# Minibinder design against an archaeal Roadblock/LAMTOR2 domain protein

The target is a Roadblock/LAMTOR2 domain-containing protein from Archaea, and the sequence used may be one domain of it. The binder is a 92-residue minibinder. All structures and binding outcomes here are computed, not measured.

Target sequence: MTLVEMVRALRDATKAEAAAVINRDGAVVAADLPPSVSQETFSIMCAAILGAGMTASTELRHAAPHRVVLESEDATVLILEVGRRAMLVLVVPPERHSAELDAIVARFVQAAARELD

Starting binder: SEKEKRERRAREIRRILKQLILVLIATARSAGDDEMIKYLKKAFKKAKTASQEEMIEMFFEIAKAAKKAGHDAISRFVRKMYREHVLKVLAE

In silico complex, binder last:
Amino acid sequence: MTLVEMVRALRDATKAEAAAVINRDGAVVAADLPPSVSQETFSIMCAAILGAGMTASTELRHAAPHRVVLESEDATVLILEVGRRAMLVLVVPPERHSAELDAIVARFVQAAARELD
Amino acid sequence: SEKEKRERRAREIRRILKQLILVLIATARSAGDDEMIKYLKKAFKKAKTASQEEMIEMFFEIAKAAKKAGHDAISRFVRKMYREHVLKVLAE
């Protein structure tokens, strides 16, 4: 199964609005995004968010975050490490962010890391 | 006045460039590229006092540096920001 197929399957299983695997410099590896989304802008901004989180944690003398979560009125955005060089970005309605979703995401991250390595 | 228009354009271009550089420093942190971070911090300092012409050159210099460092996505994003925002300011 290709990484593109894995991303599509993840979006289907989680009912996500958007799903993508992005290298940490913002280069897109695989994405299933709404057509209205500028993939180029979105991927760079997700990488910037992760990097800013790493910097903020370092200033507090804490480890880099395992994930970053953006919670808004109508969406939850999950940004999670995938291996050493990438991240998963998943966008879901807030009510879908549950332990079950986290389990699905964790399995995906493990499988995706093996594909990228 | 024309002087006021030129000053307003320069202020807006500086705002765009400074915001861009801050985003890119964070992106370079995510990528783990310490040399790019060092370069971008120097560029941020330069942007504070650069002339309009120097700031325009900086967009292209940053895009080139990112590409040379192997960050094609960053390079393309810089060129997109110039095309979509800076050219509009210059056309006013």

The target's site centres on a helical stretch from E40 to T55, beside a loop carrying R24, D25, G26 and A27. The binder faces it with helix 1, helix 4 and the loop leading into helix 4. Each variant is compared with the reference, the best design so far, which is initially the starting binder. All edits are to the binder.

## 1. Positions 29 and 76

Changing R to I at position 29 and R to L at position 76 hurts predicted binding. In helix 1, I29 still lies against the target's G51 and M54 but cannot form arginine's hydrogen bond to T58. In helix 4, L76 loses a faint contact with the target's E40, and the binder's A26 also leaves the target's A52. The lost polar interactions may explain the decline.

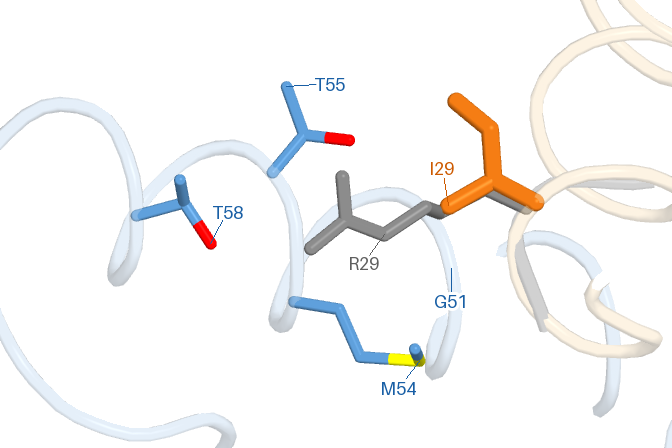
R to I at position 29 near target G51, M54, T55 and T58, with the old side chain gray, the new one orange and target residues blue. Dashes in these pictures mark polar contacts in a single prediction; the text goes by what most predictions agree on, which may be fewer bonds.

## 2. Positions 26 and 74

The variant with A to G at position 26 and I to L at position 74 is predicted to bind less strongly than the reference. The binder's A26 rests on the target's A48 and A52, whereas glycine only grazes that surface. L74, like isoleucine, hardly reaches the target's D25 and I44. Losing a methyl group and loosening helix 1 may outweigh new hydrogen bonds from the binder's T27 and K80.

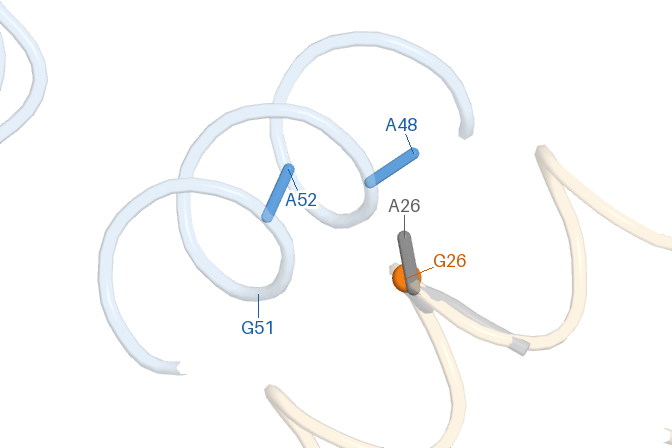
A to G at position 26, near target A48, G51 and A52.

## 3. Positions 76 and 77

After R to V at position 76 and F to M at position 77, the binder's modelled hold is looser. The binder's F77 covers the target's T41 and I44, and flexible methionine may replace that flat ring poorly. The variant cannot be placed reliably, so its contacts offer no explanation.

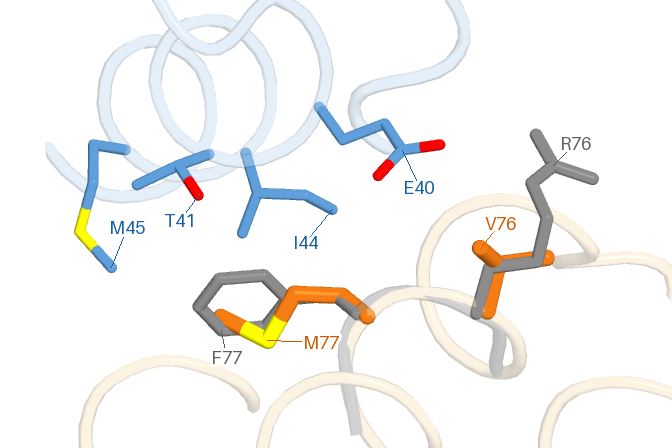
R to V at position 76 and F to M at position 77, near target E40, T41, I44 and M45.

## 4. Positions 26 and 70

A to I at position 26 with G to F at position 70 is a large predicted regression, and the binding mode becomes uncertain. Isoleucine branches close to the backbone and may fit badly against the target's A48 and A52. Phenylalanine could also strain the binder's loop, where glycine skims the target's D25.

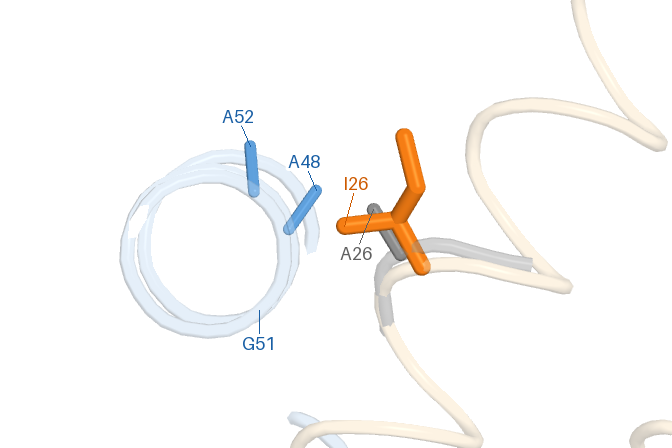
A to I at position 26, near target A48, G51 and A52.

## 5. Positions 26 and 77

The edits A to M at position 26 and F to H at position 77 lower predicted affinity. The binder's M26 keeps the target's A48 and A52 and adds G51. H77 retains the target's I44 but loses T41 and a backbone hydrogen bond to E40. The smaller, more polar ring is a plausible cause, despite a new hydrogen bond from the binder's K80 to the target's S38.

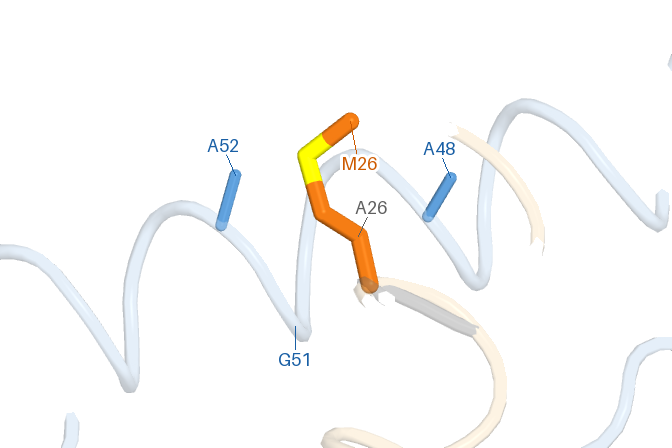
A to M at position 26, near target A48, G51 and A52.

## 6. Positions 26 and 30

With A to I at position 26 and S to D at position 30, the binder is predicted to fall far short of the reference. No dependable arrangement emerges. The binder's S30 fits against the target's R24 and A47 and hydrogen-bonds to the R24 backbone. A charged carboxylate may suit that niche poorly, though I26 could also be responsible.

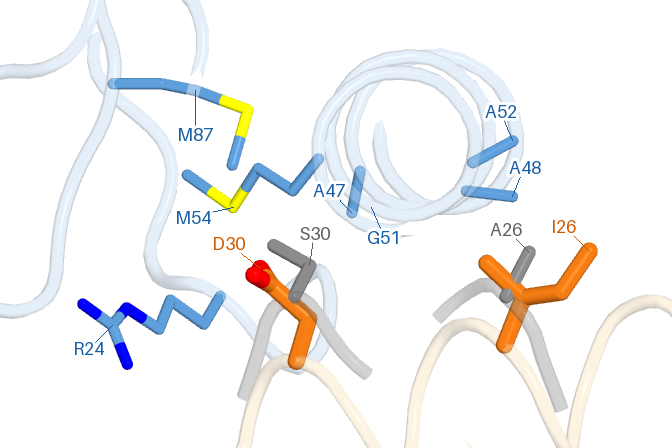
A to I at position 26 and S to D at position 30, near target R24, A47, A48 and A52.

## 7. Positions 27 and 80

Changing T to I at position 27 and K to H at position 80 weakens computed binding. The binder's I27 extends threonine's contact with the target's D25 to I44, A47 and A48. However, H80 gives up lysine's contact with E40 and hydrogen bond to T41. The binder's V23 and F77 also lose the target's M45 and T41, respectively. These losses may mask a useful gain at position 27.

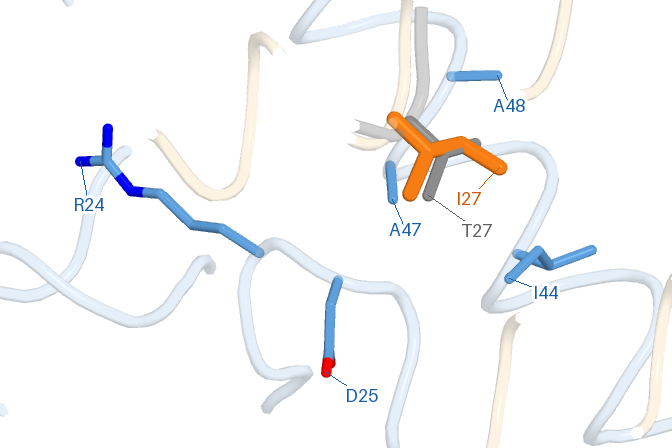
T to I at position 27, near target D25, I44, A47 and A48.

## 8. Positions 31 and 76

The variant with A to M at position 31 and R to S at position 76 is predicted to bind much less strongly. The binder's A31 sits against the target's D25, where methionine may lack room, and serine removes a positive charge near the target's E40. Neither explanation can be checked, because the modelled complex is unreliable.

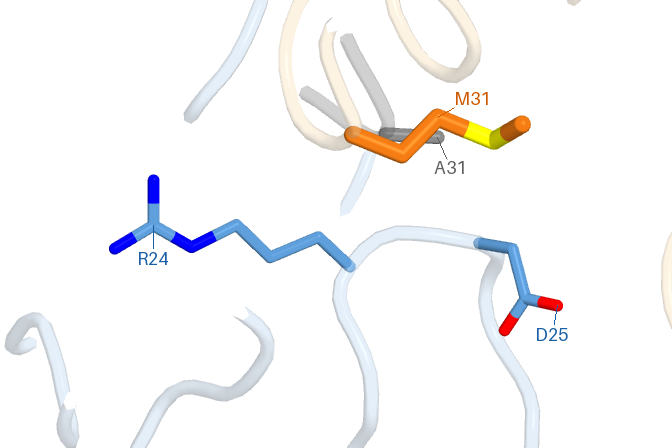
A to M at position 31, near target R24 and D25.

## 9. Positions 74 and 76

After I to F at position 74 and R to Y at position 76, the binder is expected to hold on more loosely. Both rings firm up marginal contacts, F74 with the target's D25 and Y76 with E40. The binder's T27 gains the target's I44, while H71 no longer nestles against D25. Aromatic rings may be poor partners for these acidic residues.

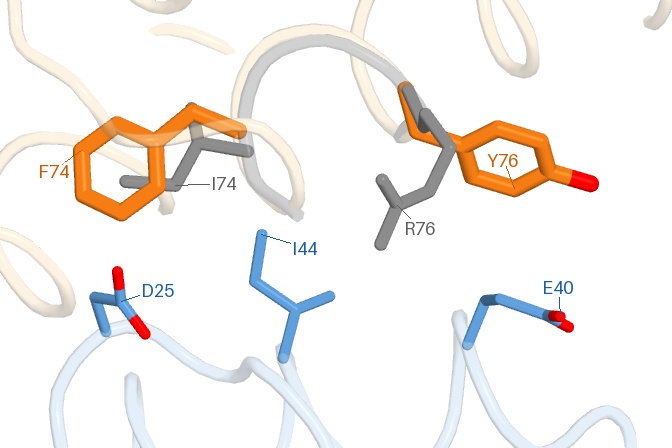
I to F at position 74 and R to Y at position 76, near target D25, E40 and I44.

## 10. Positions 26 and 31

A to R at position 26 with A to L at position 31 is a major predicted setback, leaving the binder's placement unresolved. Both edits enlarge alanines that touch the target, one at A48 and A52 and the other at D25. Together they may hold helix 1 away from the surface.

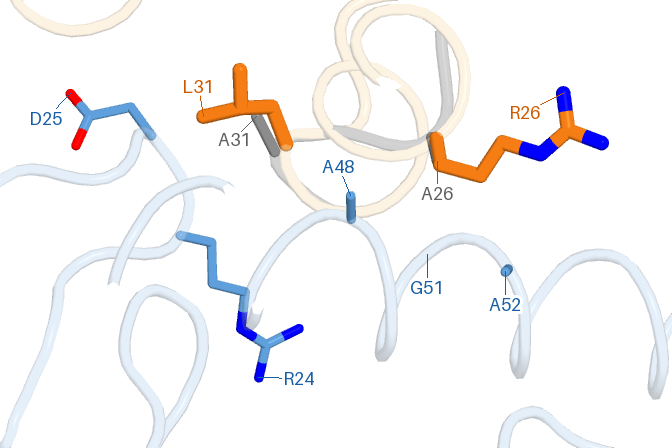
A to R at position 26 and A to L at position 31, near target R24, D25, A48 and A52.

## 11. Positions 31 and 70

The edits A to L at position 31 and G to M at position 70 sharply reduce predicted affinity. Both put bulky hydrophobic groups where small residues flank the target's charged D25. No trustworthy complex results, but crowding is plausible, since every variant enlarging either position fares badly.

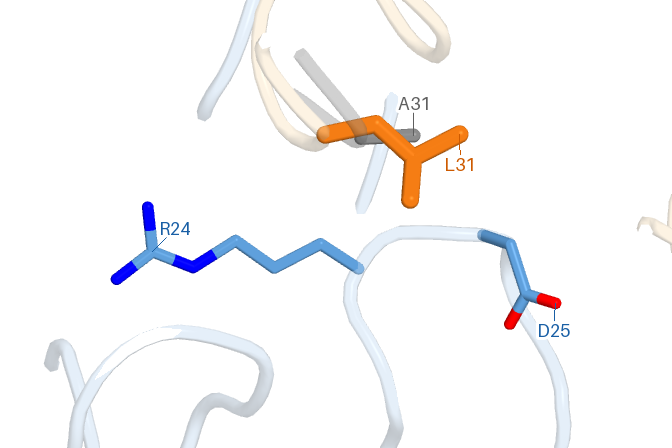
A to L at position 31, near target R24 and D25.

## 12. Positions 23 and 27

With V to Y at position 23 and T to K at position 27, the binder is predicted to underperform the reference by a wide margin. Its position on the target is uncertain. Tyrosine may be too large where valine meets the target's M45. Lysine might pair with the target's D25, but it also brings charge near nonpolar I44, A47 and A48.

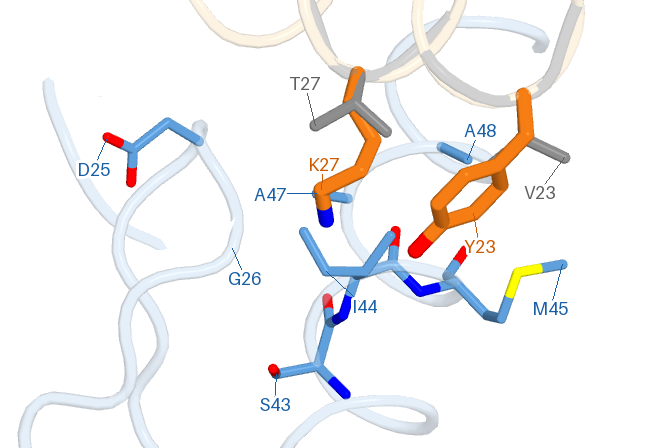
V to Y at position 23 and T to K at position 27, overlaid on the reference's pose near target D25, I44, M45 and A48.

## 13. Positions 30 and 74

Changing S to V at position 30 and I to N at position 74 greatly hurts predicted binding and leaves no convincing docking. Valine lacks serine's hydroxyl, the likely partner for the target's R24 backbone. Asparagine replaces a hydrophobic residue that scarcely meets the target, so it might instead disturb the binder's own packing.

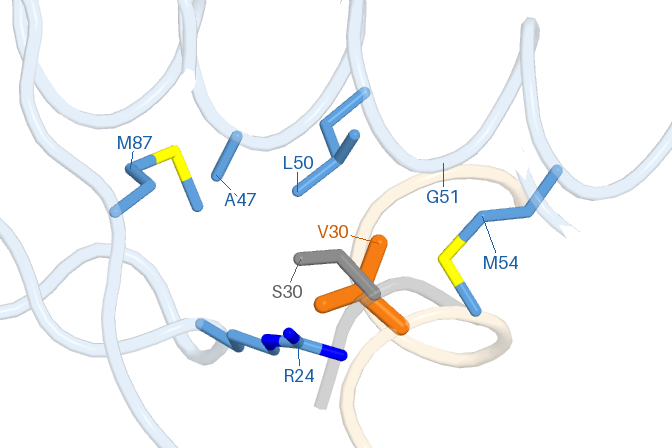
S to V at position 30, near target R24, A47, L50 and G51.

## 14. Positions 30 and 74 again

The variant with S to R at position 30 and I to L at position 74 binds far less strongly in the prediction. Leucine is a conservative replacement, whereas arginine brings bulk and positive charge beside the target's R24. That makes position 30 the likelier cause, although the binding geometry is too uncertain to confirm it.

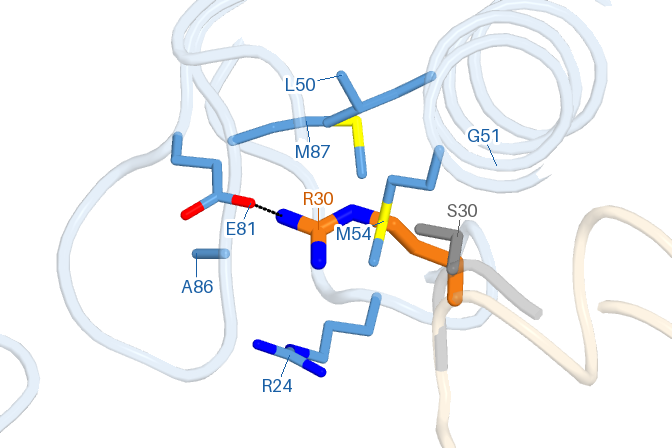
S to R at position 30, near target R24, L50, M54 and M87.

## 15. Positions 26 and 27

After A to K at position 26 and T to V at position 27, the binder is predicted to hold on more tightly. The binder's K26 keeps alanine's contacts with the target's A48 and A52. V27 retains the target's D25 and adds I44, A47 and A48. Swapping threonine's hydroxyl for a methyl probably suits this nonpolar patch, though the edits are not tested separately. Both carry forward into the new reference.

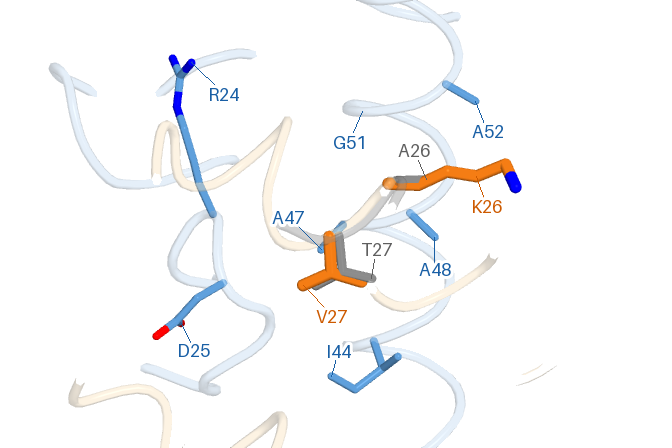
A to K at position 26 and T to V at position 27, near target D25, I44, A47, A48 and A52.

## 16. Positions 26 and 77

K to D at position 26 with F to Y at position 77 is a predicted improvement on the reference. The binder's D26 still meets the target's A48 and A52, and Y77 still covers T41 and I44. The binder's R29 now lies against the target's T55 and hydrogen-bonds to it in place of T58. Aspartate might help orient R29, one helical turn away, but the contacts do not settle which edit helps. This variant becomes the reference, retaining V27.

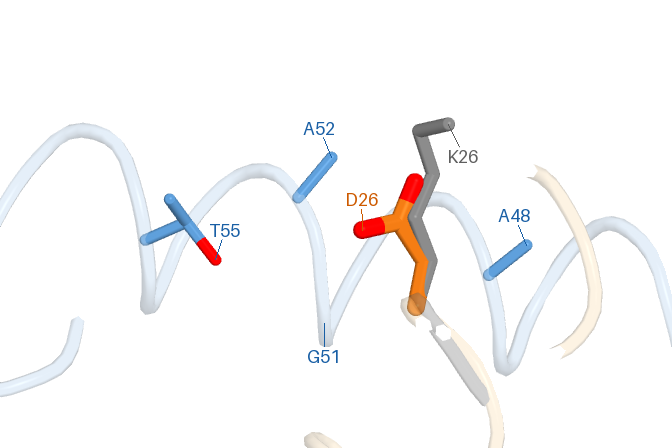
K to D at position 26, near target A48, G51, A52 and T55.

## 17. Positions 30 and 73

The edits S to M at position 30 and A to H at position 73 make predicted affinity fall steeply. The binder's M30 reaches beyond the target's R24 to L50, G51 and M87. H73 adds the target's D25 and I44 to alanine's contacts and hydrogen-bonds to the loop backbone. The binder's K80 gains hydrogen bonds but leaves the target's E40, and R29 leaves G51. The extra contacts do not account for the outcome, though the added bulk may shift both helices unfavorably.

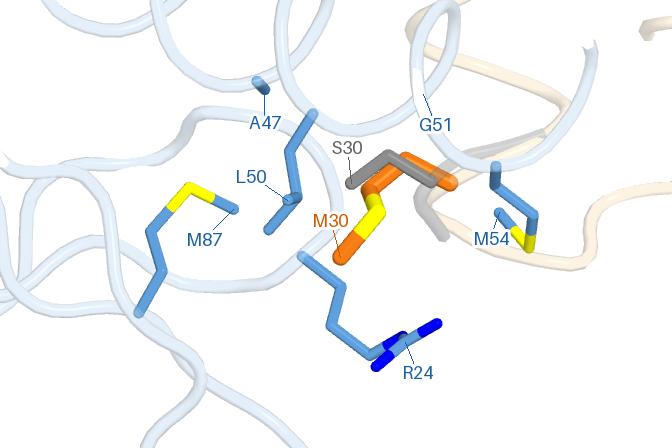
S to M at position 30, near target R24, L50, G51 and M87.

## 18. Positions 26 and 29

With D to T at position 26 and R to Y at position 29, the binder is predicted to trail the reference badly. T26 keeps the target's A48 but loses A52. Y29 only brushes the target's G51, M54 and T55, and the hydrogen bond to T55 disappears. A rigid ring seems unable to follow this surface as arginine does.

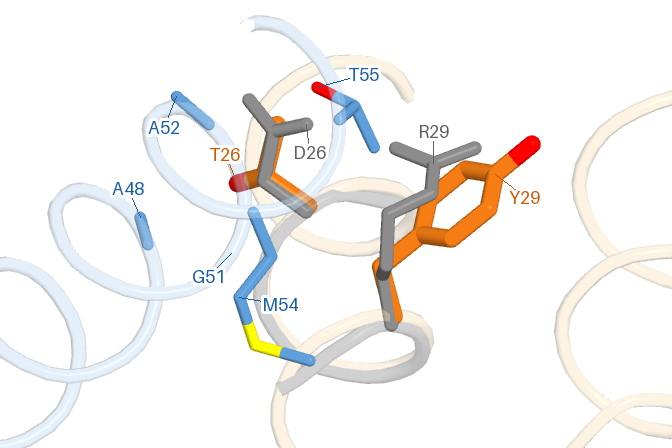
D to T at position 26 and R to Y at position 29, near target A48, G51, A52, M54 and T55.

## The resulting design

The best design is variant 16, which differs from the start by A to D at position 26, T to V at position 27 and F to Y at position 77. It is predicted to bind far better than the starting binder, with a confidently modelled interface.

Final binder: SEKEKRERRAREIRRILKQLILVLIDVARSAGDDEMIKYLKKAFKKAKTASQEEMIEMFFEIAKAAKKAGHDAISRYVRKMYREHVLKVLAE

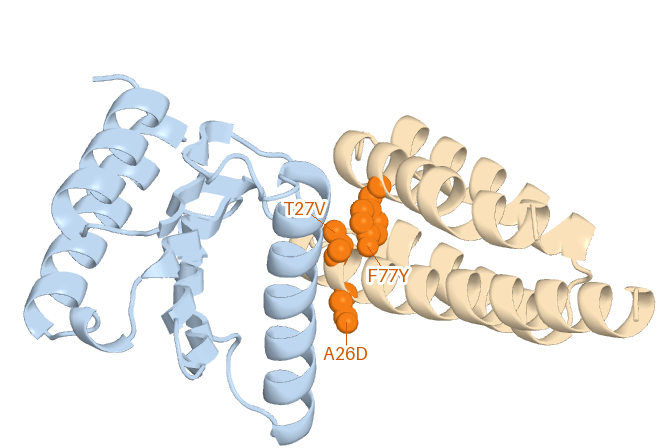
The whole final complex, with the target pale blue, the binder pale orange and side chains that differ from the start as orange spheres.

## What the target wants from a binder

Because edits come in pairs, preferences at single positions are inferences. In binder helix 1, the predictions favor valine at position 23 against the target's M45, and a compact hydrophobic residue at 27 against I44, A47 and A48. Position 29 suits arginine, which lies along the target's G51 and M54 and hydrogen-bonds to a nearby threonine. Position 26 accommodates alanine, lysine or aspartate, with aspartate in the best design, while variants carrying glycine, isoleucine, threonine, methionine or arginine there all lose ground.

Around the target's R24 to A27 loop, the predictions favor keeping the binder's small S30, A31, G70 and A73, along with H71, which hydrogen-bonds to D25. In helix 4, they favor tyrosine or phenylalanine at 77 over the target's T41 and I44, and K80 beside E40. No variant replacing the binder's I74 or R76 improves.

The main things to avoid are added bulk beside the target's loop, especially at binder positions 30 and 31, and loss of the long basic side chains at 29 and 80. More contacts alone do not ensure stronger predicted binding.